The starting design is a 122-residue nanobody directed at a DNA-binding protein from Paenibacillus. Residues are numbered sequentially along each chain, not by an antibody convention.

Target: MLSRNELPNNLTAKNIHDFTNIKLRTVYDLMNKSPERGGIPDVFKIGKPLYAPRESFLRWWDEQQEVGRLHKTS

Starting nanobody: QVQLVESGGGLVQAGASLRLSCAASGSGADDLVGVIGWYRQAPGKQRELVAAIFTIADETNYADSVKGRFTISRDRAKNMVYLQMNSLKPEDTAVYYCNFVSRRRGVLYESWGQGTQVTVSS

All three binding loops meet the target. In CDR1, D30 and D31 form salt bridges with target R37 and K33, respectively, while V33 rests against target L30 and V35 against target V67 and H71. In CDR2, F54 lies along target Q64, G68 and H71, and I56 sits among target I22, L30, W60 and Q64. CDR3 reaches both the target's P35–G38 loop and the helix bearing E63, E66 and V67.

All structures and binding effects described here are computed, not measured. Each mutant is built on the reference, the best design so far, and its mutations are carried forward only if it becomes the new reference.

## Mutant 1: F54L+D58E

Against the reference, F54L+D58E loses on predicted affinity. Binder F54 spans target Q64, G68 and H71, whereas leucine only grazes Q64. Binder residue 58 goes from brushing target K23 to having no lasting contact. The loss probably comes from removing a flat ring suited to the helix surface at G68.

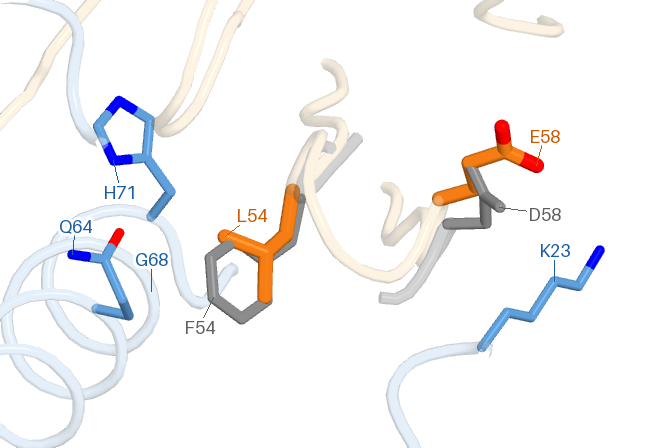
F54L+D58E near target K23, Q64, G68 and H71, with old side chains gray, new ones orange and target residues blue. Here and below, any dashes link polar atoms that lie close in one sampled model; the discussion ignores those that don't recur across predictions.

## Mutant 2: R105D+L108G

R105D+L108G seems, in the prediction, to hurt binding badly, and no reliable complex emerges. Binder R105 lies against target P35 and pairs with E36, so aspartate would confront that glutamate with a like charge. Binder L108 has no stable contact, though glycine there could loosen CDR3.

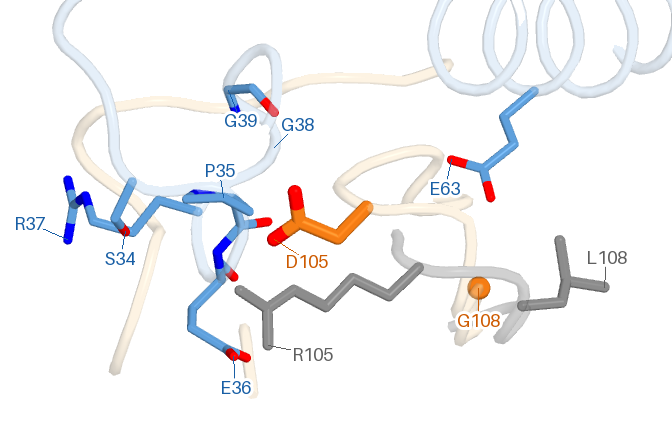
R105D+L108G laid onto the reference pose, near target P35, E36, R37 and E63.

## Mutant 3: I56Q+G106V

Compared with the reference, the binder carrying I56Q+G106V shows a large loss of predicted affinity, and its placement is uncertain. Glutamine puts a polar amide where binder I56 meets target I22, L30 and W60. Valine may distort the binder backbone where G106 hydrogen-bonds to target E63. Either could be responsible.

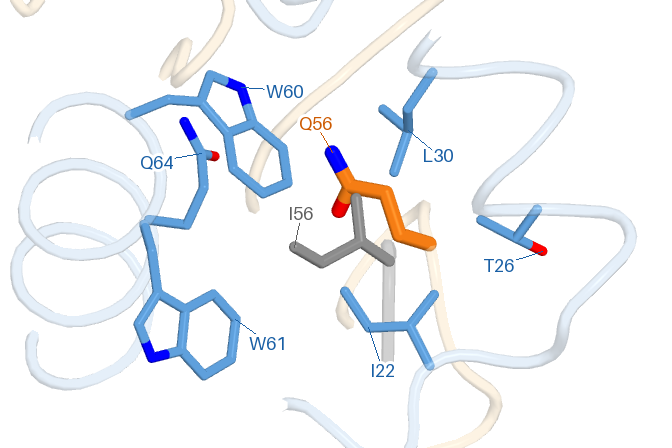
I56Q laid onto the reference pose, among target I22, L30, W60 and Q64.

## Mutant 4: G34N+R104Y

The affinity of G34N+R104Y is estimated to be far below the reference's, with no dependable binding mode. Binder R104 hydrogen-bonds to the backbone of target E36 and runs alongside R37 and G38, a reach that rigid tyrosine may not reproduce. Binder G34 only skims target V67 and may have no room for a side chain.

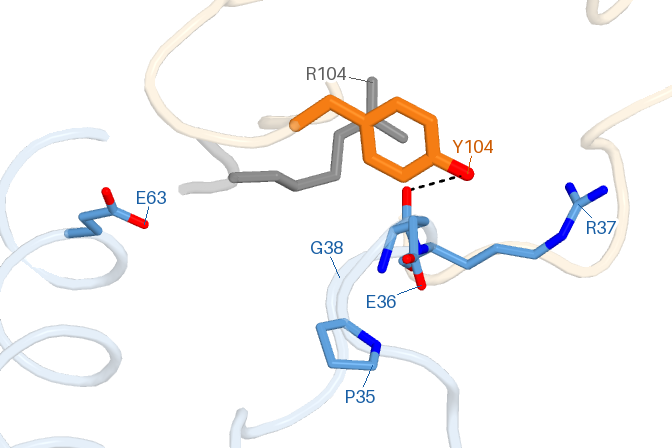
R104Y beside target P35, E36, R37 and G38.

## Mutant 5: R103I+L108R

R103I+L108R beats the reference on predicted affinity. Binder residue 103 gives up its salt bridge with target E66, but isoleucine still rests against E63 and E66 and adds V67. Binder R108 lightly touches target L70, and binder D31 gains a salt bridge with target R37. Covering nonpolar surface plausibly outweighs an exposed ion pair, although the two mutations share the credit. This mutant becomes the reference.

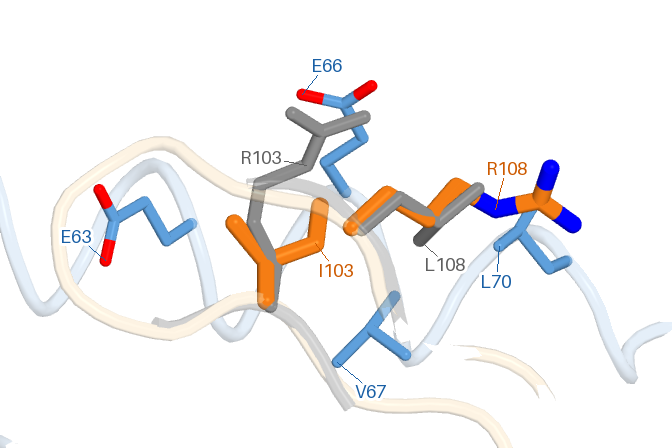
R103I+L108R near target E63, E66, V67 and L70.

## Mutant 6: I103L+Y109S

I103L+Y109S appears to weaken modelled binding sharply, leaving no trustworthy complex. Leucine is as hydrophobic as binder I103 but branches differently, which may matter against target E63, E66 and V67. Binder Y109 makes no lasting target contact, yet its ring could support CDR3.

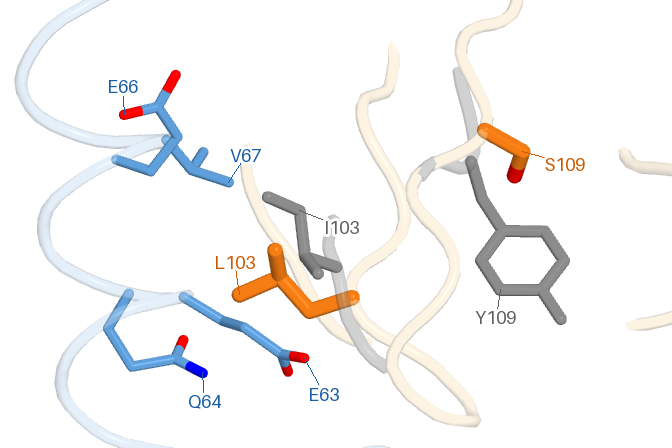
I103L+Y109S near target E63, Q64, E66 and V67.

## Mutant 7: D31N+V35I

Relative to the reference, D31N+V35I shows a loss of predicted affinity. Neutralizing binder D31 removes its salt bridges with target K33 and R37, leaving a backbone hydrogen bond to K33, with which binder D30 now pairs. Binder I35 keeps valine's contacts with target V67 and H71, but binder V101 loses V67. The lost charge, unreplaced by new packing, may contribute, as may crowding by isoleucine.

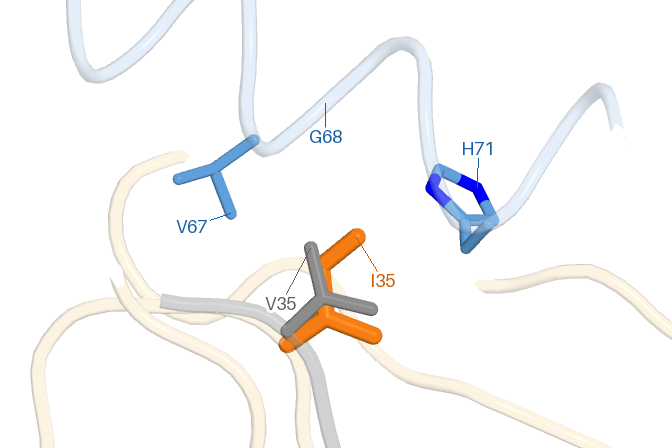
V35I beside target V67, G68 and H71.

## Mutant 8: I56T+E59W

The estimated affinity of I56T+E59W is much lower than the reference's, and its position on the target is unresolved. Threonine keeps the branching of binder I56 but offers less nonpolar surface to target I22, L30 and W60. Tryptophan adds considerable bulk where binder E59 now just reaches target K72. This second failure with a polar residue at 56 suggests that the site needs a hydrophobic one.

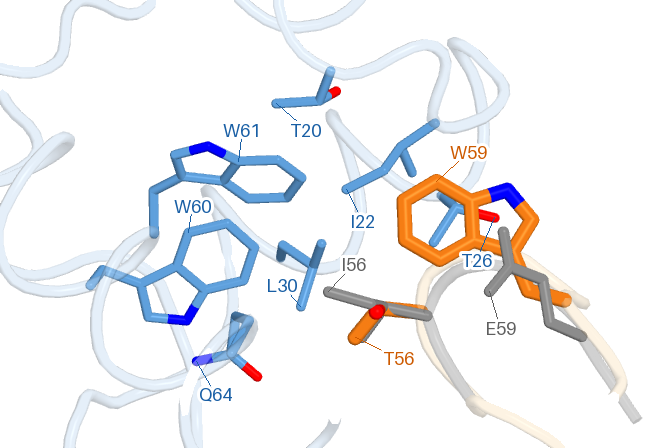
I56T+E59W with target I22, L30, W60 and Q64.

## Mutant 9: D30S+A57L

Against the reference, D30S+A57L wins on predicted affinity. Binder A57 has no steady partner, but leucine reaches target I22, extending the hydrophobic patch beside binder I56. Binder S30 replaces the salt bridge to target R37 with a hydrogen bond, and binder V101 loses its hold on target V67. The added packing is the likelier source of the gain. Both mutations are carried forward.

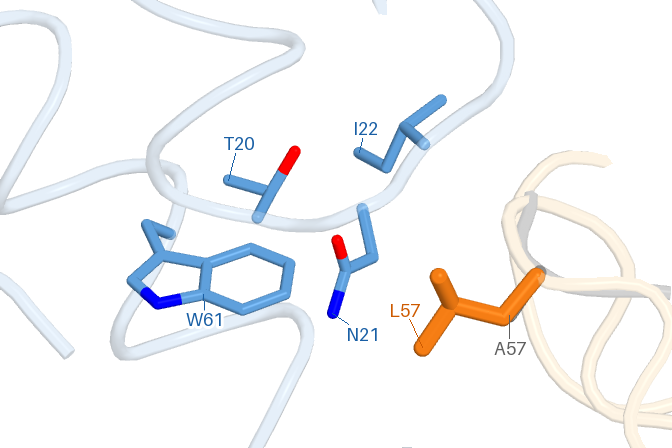
A57L near target T20, N21, I22 and W61.

## Mutant 10: N61Y+I103H

N61Y+I103H looks strongly detrimental to predicted binding and yields no convincing complex. Binder N61 hydrogen-bonds to the backbone of target H71, which the longer tyrosine is unlikely to match. Histidine puts a polar ring where binder I103 covers target V67. Their separate effects are unknown.

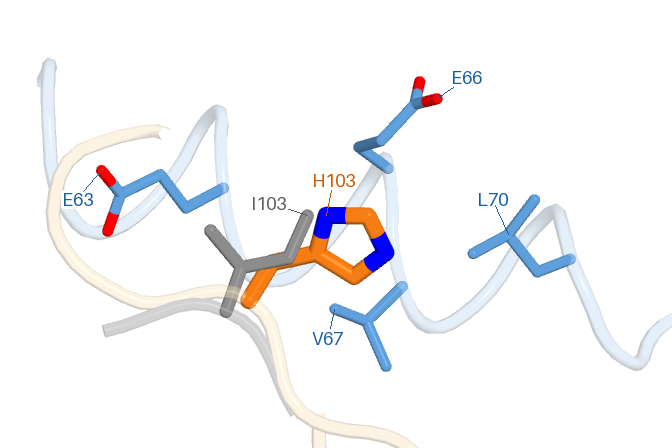
I103H laid onto the reference pose, near target E63, E66, V67 and L70.

## Mutant 11: D31W+S102A

Compared with the reference, the binder carrying D31W+S102A gains predicted affinity. Binder residue 31 loses its salt bridges with target K33 and R37, but tryptophan spreads over T26, L30 and K33 and makes a backbone hydrogen bond to K33. Binder R76, in the framework, gains a hydrogen bond to target T26, while binder S30 loses its bond to target R37. Binder residue 102 only brushes target V67 before and after, so the broad indole ring is the probable contributor. This mutant becomes the reference.

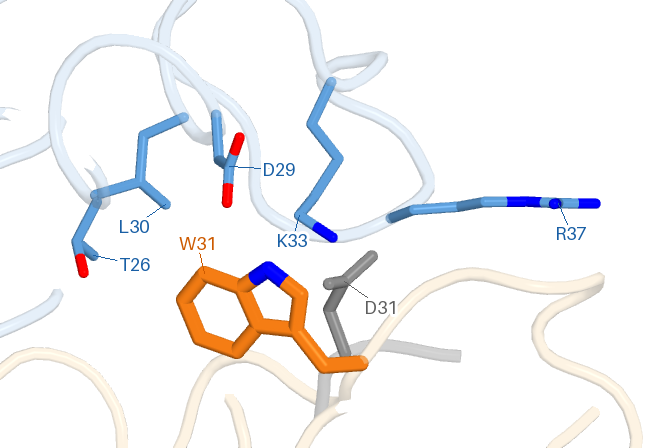
D31W among target T26, D29, L30, K33 and R37.

## Mutant 12: W31Y+V35K

The affinity of W31Y+V35K is estimated to be lower than the reference's. Binder Y31 keeps target T26 and K33 but misses L30, and binder K35 keeps target H71 but loses V67. Binder A52 also parts from target H71, and binder E59 from target K72. New contacts by binder F54 and R105 apparently do not repay the lost nonpolar packing.

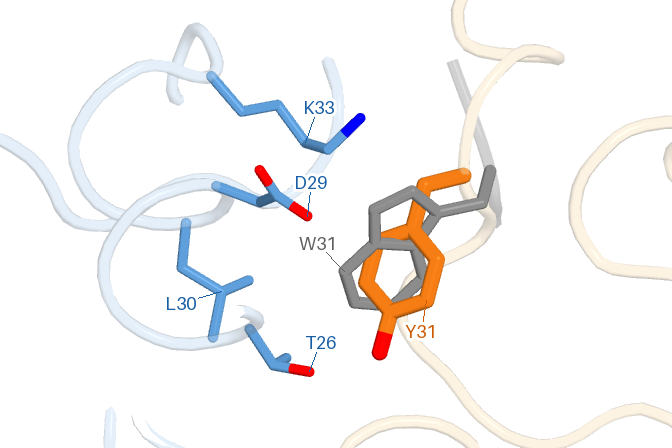
W31Y beside target T26, D29, L30 and K33.

## Mutant 13: N61H+A102V

N61H+A102V loses heavily to the reference on predicted affinity. Histidine firms up the slight contact of binder residue 61 with target H71, and binder V102 grazes target V67 just as alanine does. The larger change is in CDR1, where binder W31 loses target T26, L30 and its hydrogen bond to K33, and binder L32 moves in. The bulkier valine may displace this loop indirectly.

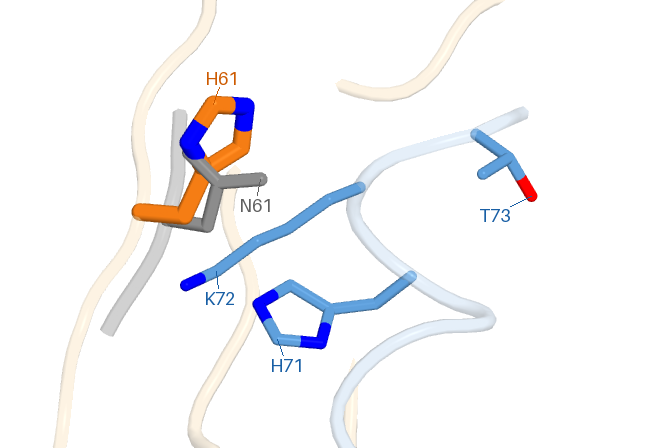
N61H near target H71, K72 and T73.

## Mutant 14: N61Q+V101G

N61Q+V101G seems to hurt predicted binding. Binder Q61 settles against target K72, which asparagine only skims, while binder G101 loses valine's faint contact with target L70. Binder A52 leaves target H71, and binder I56 gains target W61. These small exchanges do not clearly explain the result.

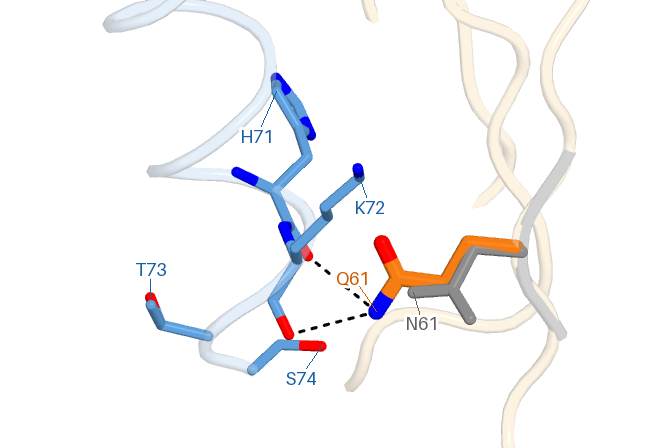
N61Q near target H71, K72, T73 and S74.

## Mutant 15: W31F+L57F

Relative to the reference, W31F+L57F shows a drop in computed affinity. Binder F31 retains tryptophan's partners and adds target D29, while binder F57 keeps target I22 and adds N21 and W61. The contacts do not account for the loss, a reminder that touching more residues need not mean fitting better.

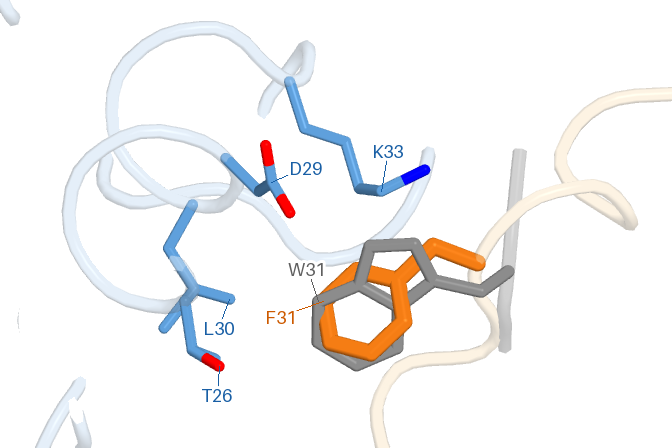
W31F beside target T26, D29, L30 and K33.

## Mutant 16: G34A+I103L

The affinity of G34A+I103L is estimated to be far lower than the reference's. Binder L103 keeps isoleucine's contacts with target E63, E66 and V67, while binder A34 loses glycine's light touch on V67. As in mutant 13, binder W31 loses target T26, L30 and its bond to K33. The added methyl at 34 may reshape CDR1, although I103L also features in the large loss of mutant 6.

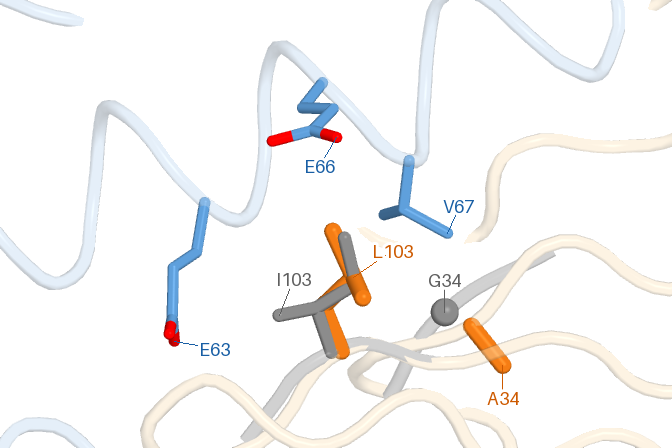
G34A+I103L near target E63, E66 and V67.

## Mutant 17: I103R+R108I

Against the reference, I103R+R108I loses on predicted affinity. Binder R103 restores the salt bridge with target E66 but gives up V67, and binder I108 loses arginine's slight contact with target L70. This mirrors mutant 5 and again suggests that packing is worth more here than the ion pair, though positions 103 and 108 once more change together.

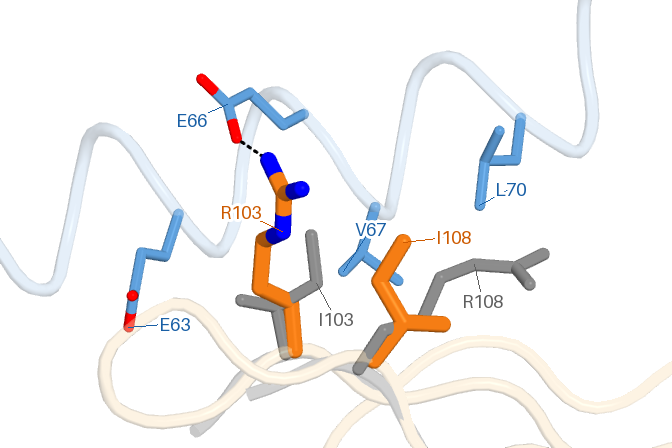
I103R+R108I near target E63, E66, V67 and L70.

## Mutant 18: G34S+F54I

G34S+F54I appears to damage predicted binding severely, and no credible complex results. Isoleucine removes the ring that binder F54 lays against target Q64 and G68, while serine adds a side chain to binder G34, near target V67. Both positions have already featured in losses, so either could be the cause.

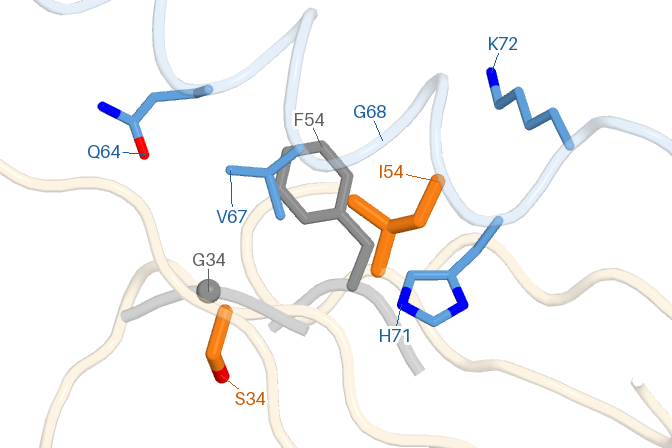
G34S+F54I near target Q64, V67, G68 and H71.

## The final design

The best design overall is mutant 11, which carries D30S+D31W+A57L+S102A+R103I+L108R. Its interface is modelled with confidence, and it is predicted to bind far better than the starting nanobody.

Final sequence: QVQLVESGGGLVQAGASLRLSCAASGSGASWLVGVIGWYRQAPGKQRELVAAIFTILDETNYADSVKGRFTISRDRAKNMVYLQMNSLKPEDTAVYYCNFVAIRRGVRYESWGQGTQVTVSS

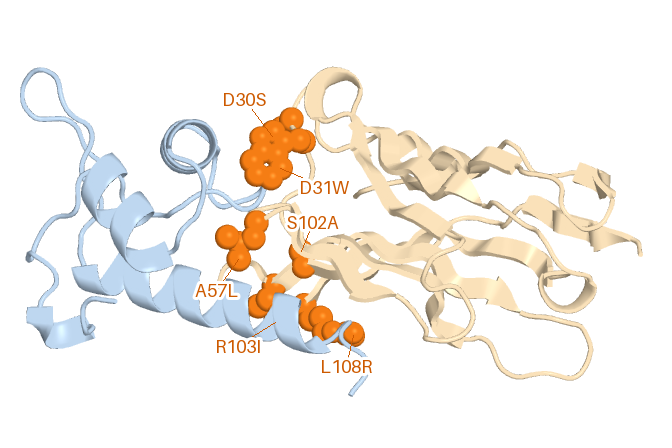
The final complex, with the target pale blue, the binder pale orange and side chains that differ from the start as orange spheres.

## What this target wants

The predictions favor well-fitted hydrophobic side chains against the target's helices, even at the expense of salt bridges. In the binder, this means tryptophan at 31 over target T26, L30 and K33, isoleucine at 56 and leucine at 57 around target I22, phenylalanine at 54 against target Q64 and G68, and isoleucine at 103 and valine at 35 beside target V67.

Polar contacts complete the modelled interface. Binder R104 and R105 engage the target's P35–G38 loop, the backbone of binder G106 bonds to target E63, binder E59 pairs with target K72, and binder R76 meets target T26 and D29.

The predictions argue against any side chain at binder position 34, where all three replacements accompany large losses. They also disfavor polar residues at 56, aliphatic ones at 54, smaller rings at 31, leucine at 103, extra bulk at 102 and a negative charge facing target E36. Because every mutant changes two residues, these preferences remain inferences, firmest where the same pattern recurs.